A tryptophan on a β-strand marks this site on the single-strand DNA-binding protein of Bifidobacterium, a surface that also carries phenylalanines and several basic side chains. The binder is a 91-residue miniprotein, and each round compares a variant with the current lead, the best design up to that point. All structures and binding effects here come from computation, and only experiments could confirm them.

Target sequence: MEGVEMAQQGVATISGFMGTDPQSFGKEGGVTACSFRVGCTPRYFNAVANKWRDRPTTWITVKVFRTLAKNVLSSLRKGDPVVVTGALATEEWEHDGTKRSKIVMEATSVGHDLNFGISVFQRDKPNLGEPEGGDMHPDDGVVDSDLNDNEQTLSRRKNNDPWDASVVFEQPDTVSGQPAASES

Starting binder: GKSYGITVYLSSDNEGLTAEDIARMLRRFLEKELPDVDEKGYQVAADEEENSILVFISPQLEYLVDRIRDLVEEFFRKRGIKVKSIELEVL

Backbone model:
């Protein structure tokens, strides 16, 4: 149940560039996690100089967990232009006996900023980490069941395509996103 | 083409100049030394936390990478700004 967050939460979206490669962190055997720094350098046109000028770069450390972290580690590198959305948090540490803090972001979404180029997308399979029997069936019909094991009856070949305007939504596809959590 | 990055790691004491101050000075120097180059072809960013300056060079300026690196080195030498290292990498 992801809804344990309290009413007080800052959320932001930033666009910038990766200042570092993503680096794994965390305890052995723990959840997959990585971090990287994003630099945002706004520009403005200075009419007196007739040139574009940069404002100071804003940096933020971005932390990513679980499946998103795995995909970031495989997809993004230093120099890539990105858009990141996530929750803001304060990290604290000590340096030379002085307590320091900074704002970091725990990302909920990360992607290439396509204002700067193209990207080739490769879709994850629904049960990516759980091939049974050792050998996978690449186009197995089980793939369809992945859209959501909770996917109930009401939306049989229900619209999975956000561009299909032939289906009028009434909020049915959000059926309890937690169901399989207790699956054995 | 390829993109390139130049990272300048600054020494810890540059007499009251922040990384952002230095980056601003470097931008102005590059503008002056490269007057016919589209400024959107490269970007200078200061990272105060790492005490470093990043220069990103777009693929359209690949033919100038060595010259830009030489200018960056000249800037730091002429200004007497102390650096730990200057590193060039393909991005």

Round 1 makes p.Phe56Trp in the binder's third strand, and predicted binding is sharply reduced. Phe56 rests against target Phe17, whereas the tryptophan variant cannot be placed on the target with confidence. The larger ring may not fit the available space.

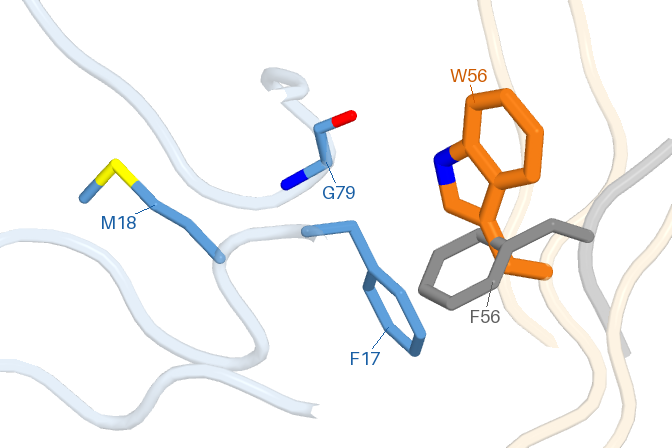
The p.Phe56Trp mutation, with the old side chain in gray, the new one in orange, and target Phe17, Met18 and Gly79 in blue. Each close-up shows one of several predicted models, with close polar atoms joined by dashes; a bond that most other predictions lack is treated as absent in the text.

Round 2 puts p.Leu91Gln at the binder's C-terminus, and computed binding goes down. The leucine only grazes target Lys78 and Gly79, yet glutamine leaves the binding arrangement uncertain. A nonpolar residue may suit this edge better, though so light a contact explains little.

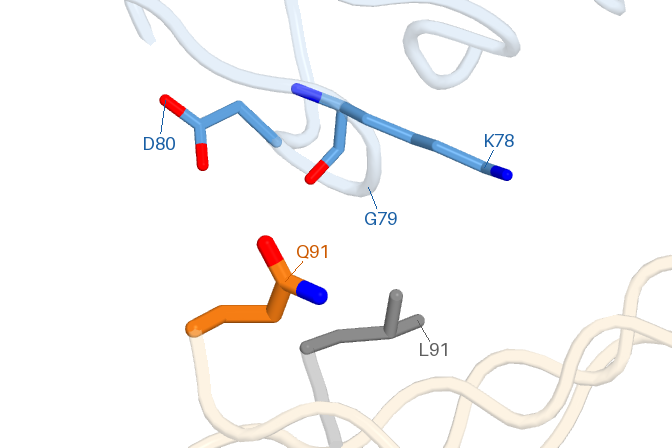
The p.Leu91Gln mutation beside target Lys78, Gly79 and Asp80.

Round 3 introduces p.Ala46Gly in the second strand, and the variant is expected to be a much stronger binder. Both residues make a backbone hydrogen bond to target Trp59, while binder Glu39 stops leaning on target Lys51. These contacts do not explain the gain; removing the methyl group may let the strand settle more comfortably. This variant becomes the current lead.

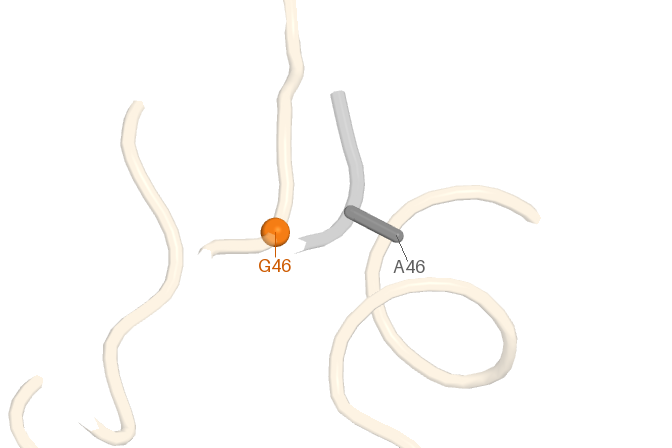
The p.Ala46Gly mutation, with no target residue near enough to draw.

Round 4 combines p.Tyr42Leu in the second strand with p.Phe56Tyr, and the pair badly underperforms in silico. In the current lead, Tyr42 skims target Arg43 and Phe56 nestles against target Phe17, Lys78 and Gly79. The variant has no reliable placement. Burying a new hydroxyl at position 56 could be costly, but either mutation may be responsible.

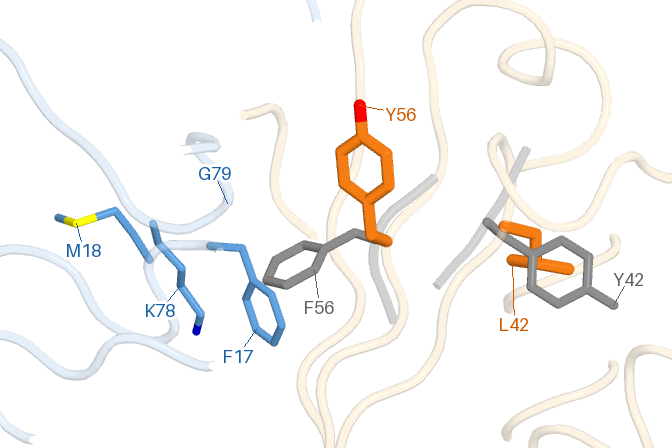
The p.Phe56Tyr and p.Tyr42Leu variant laid onto the earlier design's pose, with target Phe17, Met18, Lys78 and Gly79.

Round 5 pairs p.Thr7Asp in the first strand with p.Arg24Val in the first helix, and computed binding drops steeply. Position 7 trades a hydrogen bond to target Lys78 for a salt bridge, and position 24 loses its faint contact with target Pro56. A new salt bridge therefore guarantees nothing. Aspartate is a poor strand former and valine a poor helix former, so the cost may lie in the binder's fold.

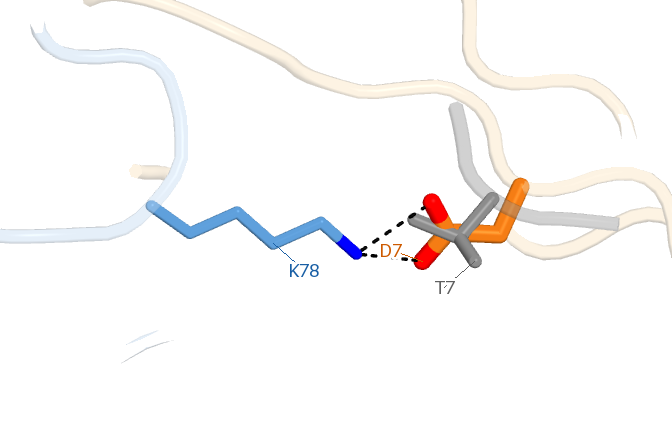
The p.Thr7Asp mutation next to target Lys78.

Round 6 places p.Gln43Pro in the second strand, which is expected to hurt greatly. Glutamine lies against target Phe17, while proline keeps no lasting contact with the target. Proline also lacks a backbone NH and probably distorts the strand.

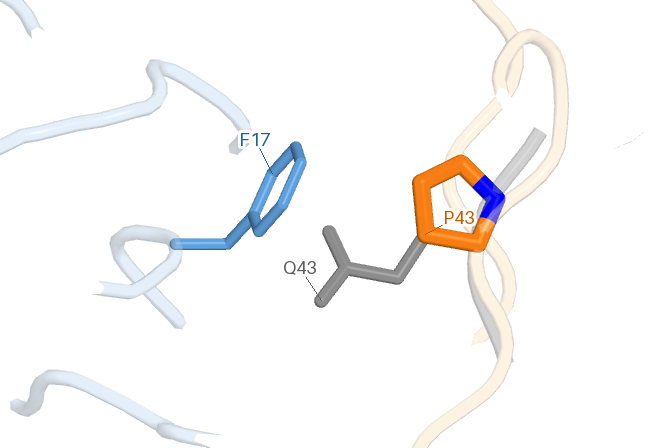
The p.Gln43Pro mutation near target Phe17, with the old binder laid onto the new pose.

Round 7 joins the loop mutation p.Glu49Asp to p.Phe56Asn, and predicted binding is far lower. The shorter aspartate keeps the salt bridge to target Arg37 but loses the one to target Lys102. Asn56 still meets target Phe17 but leaves Lys78 and Gly79. Elsewhere, binder Gln43 slips off target Phe17 and binder Leu91 settles against target Lys78. Losing the aromatic ring is a plausible cause, though the two effects cannot be separated.

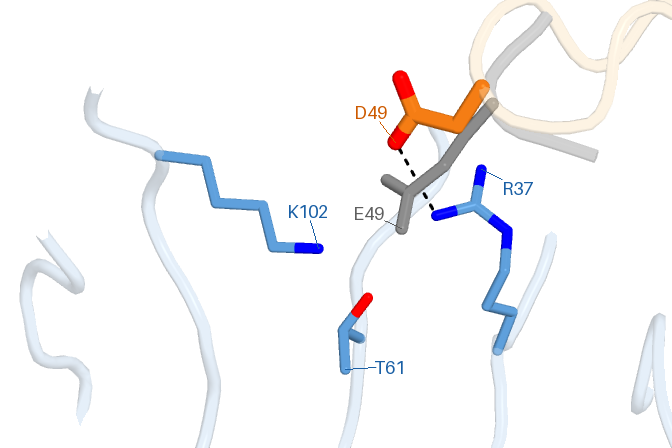
The p.Glu49Asp mutation with target Arg37, Thr61 and Lys102.

Round 8 tests p.Arg28Asn in the first helix with p.Asp47Thr in the second strand, and the result is expected to be a much weaker binder. Asn28 removes a positive charge near target Arg53, which in principle should be welcome. Thr47 stays against target Trp59 but gives up the salt bridge to target Arg37. Binder Glu49 also loses its packing against that arginine and its bridge to target Lys102. Weakening this acidic pair may outweigh any relief of repulsion.

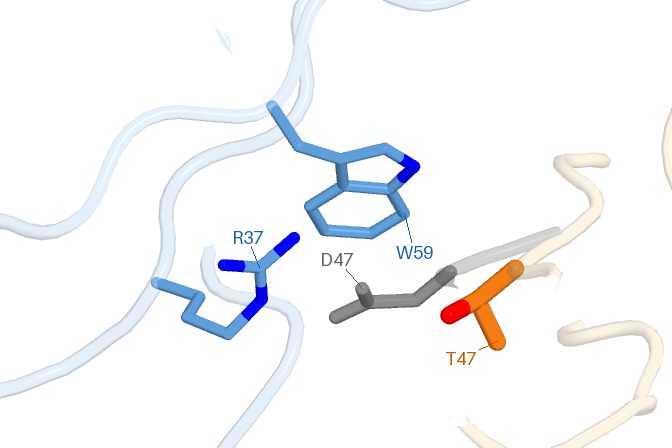
The p.Asp47Thr mutation beside target Arg37 and Trp59.

Round 9 tries p.Ala45Leu in the second strand, and predicted binding is essentially unchanged. Alanine touches target Phe17, whereas leucine reaches target Gly39 and Trp59, and binder Glu49 loses its bridge to target Lys102. Gains and losses seem to cancel, and the current lead stays.

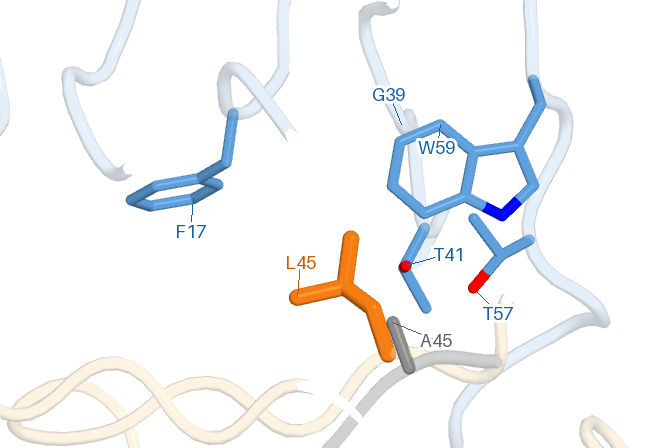
The p.Ala45Leu mutation among target Phe17, Gly39, Thr41, Thr57 and Trp59.

Round 10 combines p.Glu20Asn in the first helix with p.Ala45Leu, and the variant outperforms the current lead in silico. Asn20 keeps the contact with target Pro56 and adds a hydrogen bond to the backbone of target Thr57. Leu45 covers target Gly39, Thr57 and Trp59. Binder Arg24 moves onto target Asp54 and Pro56, as binder Arg27 lets go of Asp54.

Since leucine alone is neutral, asparagine probably supplies the gain, perhaps in cooperation with it. Its amide can donate a hydrogen bond, which a glutamate carboxylate cannot. Both mutations join Gly46 in the current lead.

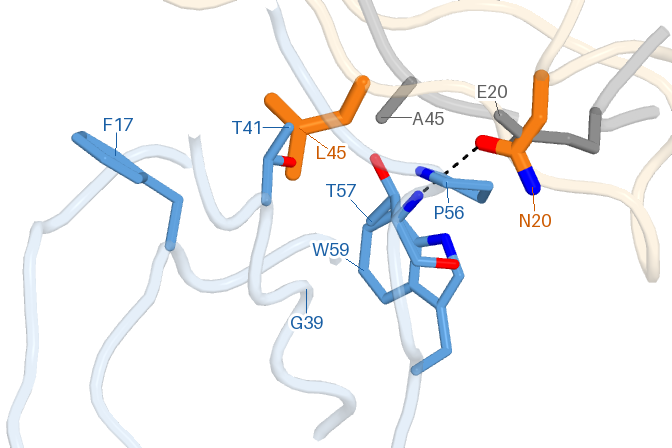
The p.Ala45Leu and p.Glu20Asn mutations with target Phe17, Gly39, Thr41, Pro56, Thr57 and Trp59.

Round 11 puts p.Arg24Pro in the first helix, and computed binding holds about steady. Arginine stretches along target Asp54, Arg55 and Pro56, while proline touches only Asp54. Binder Arg27 returns to target Asp54 and binder Gly46 gains a backbone hydrogen bond to target Thr57, which may compensate. The mutation is not kept.

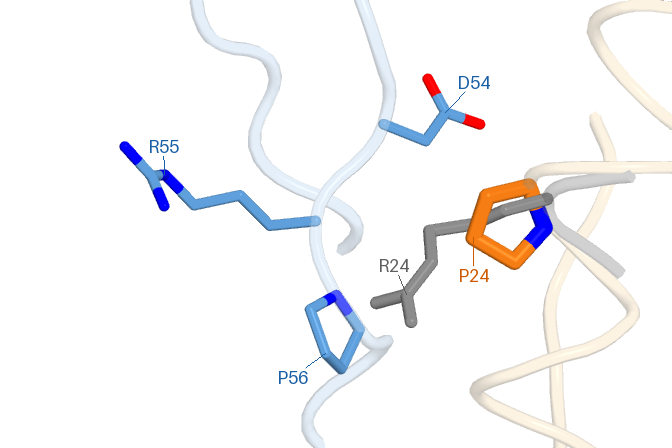
The p.Arg24Pro mutation alongside target Asp54, Arg55 and Pro56.

Round 12 makes p.Gln43Tyr, which roughly matches the current lead in silico without replacing it. Tyrosine retains target Phe17 and adds target Phe116, but binder Lys40 loses Phe116 and binder Phe56 loses target Met18. Set beside the proline result, this suggests that the position accepts a larger residue if it suits a strand.

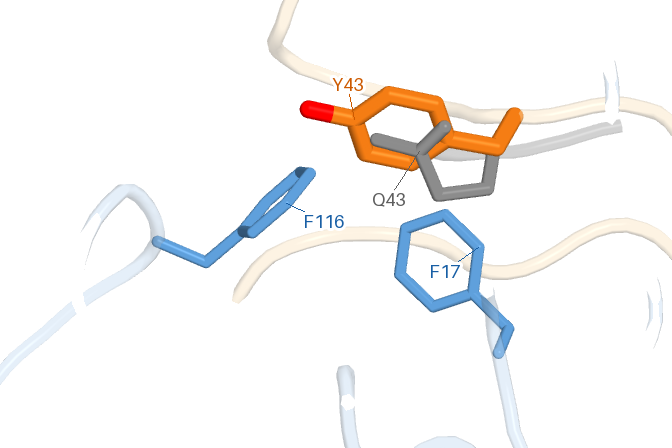
The p.Gln43Tyr mutation with target Phe17 and Phe116.

Round 13 introduces p.Lys40Arg in a binder loop, and it is expected neither to help nor to hurt appreciably. Arginine stays on target Phe116 and adds a hydrogen bond to the backbone of target Asn115, while binder Phe56 loses target Met18. The trade appears even, and lysine remains.

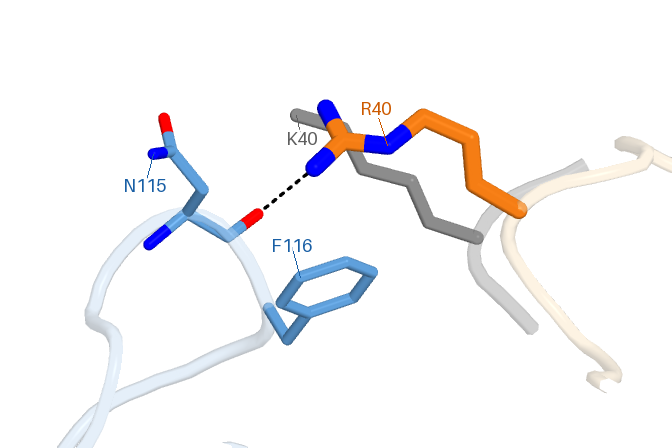
The p.Lys40Arg mutation near target Asn115 and Phe116.

Round 14 tests p.Glu39Asp in the same loop, and predicted binding is about the same. Glutamate forms a salt bridge with target Arg43, which the shorter aspartate hardly reaches. That bridge apparently contributes little, and the current lead is retained.

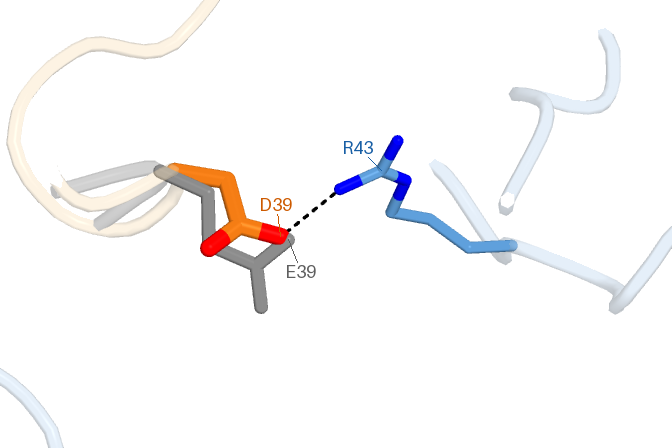
The p.Glu39Asp mutation next to target Arg43.

Round 15 pairs p.Gln43Arg with p.Phe56Met, and computed binding falls a long way. The new arginine touches target Phe17 and Phe116, as tyrosine does. Methionine keeps target Phe17 and Gly79 but loses Met18 and Lys78. Binder Arg24 also leaves target Asp54 and Pro56, and binder Glu31 loses its bridge to target Arg43. The missing ring, the extra positive charge at a basic surface, or both could be responsible.

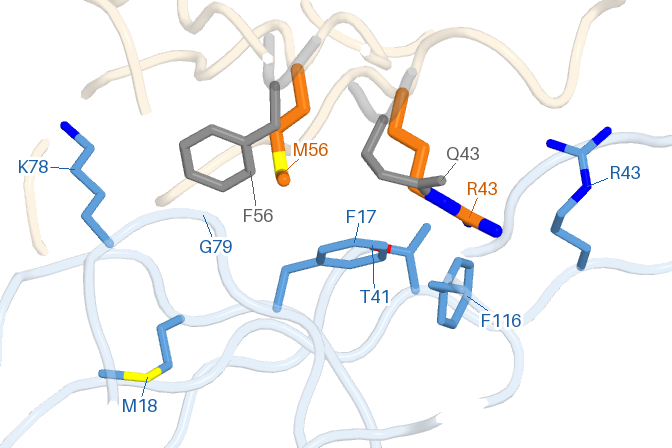
The p.Phe56Met and p.Gln43Arg mutations with target Phe17, Met18, Thr41, Arg43, Lys78, Gly79 and Phe116.

The best design overall carries p.Glu20Asn, p.Ala45Leu and p.Ala46Gly. It is expected to be a much stronger binder than the start, and its interface is modelled with confidence.

Final binder: GKSYGITVYLSSDNEGLTANDIARMLRRFLEKELPDVDEKGYQVLGDEEENSILVFISPQLEYLVDRIRDLVEEFFRKRGIKVKSIELEVL

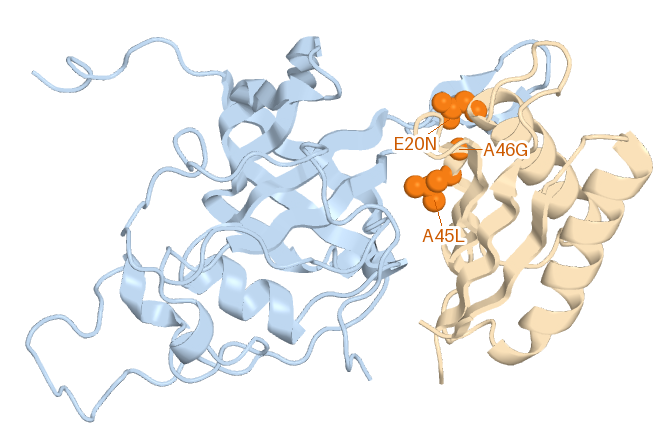
The whole final complex, with the target in pale blue, the binder in pale orange, and side chains that differ from the start as orange spheres.

The predictions favor a binder whose second strand runs along target Trp59, with glycine at position 46 making the backbone hydrogen bond. They also favor asparagine at binder position 20, bonded to the backbone of target Thr57, together with leucine at 45. Phenylalanine appears best at binder position 56, against target Phe17, Met18, Lys78 and Gly79. Every variant replacing it fares far worse in silico, although only tryptophan is tested alone.

Binder Asp47 and Glu49 look worth keeping opposite target Arg37, on the evidence of paired mutations, while binder positions 24, 39 and 40 show some tolerance. The predictions argue against proline at binder position 43, glutamine in place of the terminal leucine, and aspartate at 7 combined with valine at 24.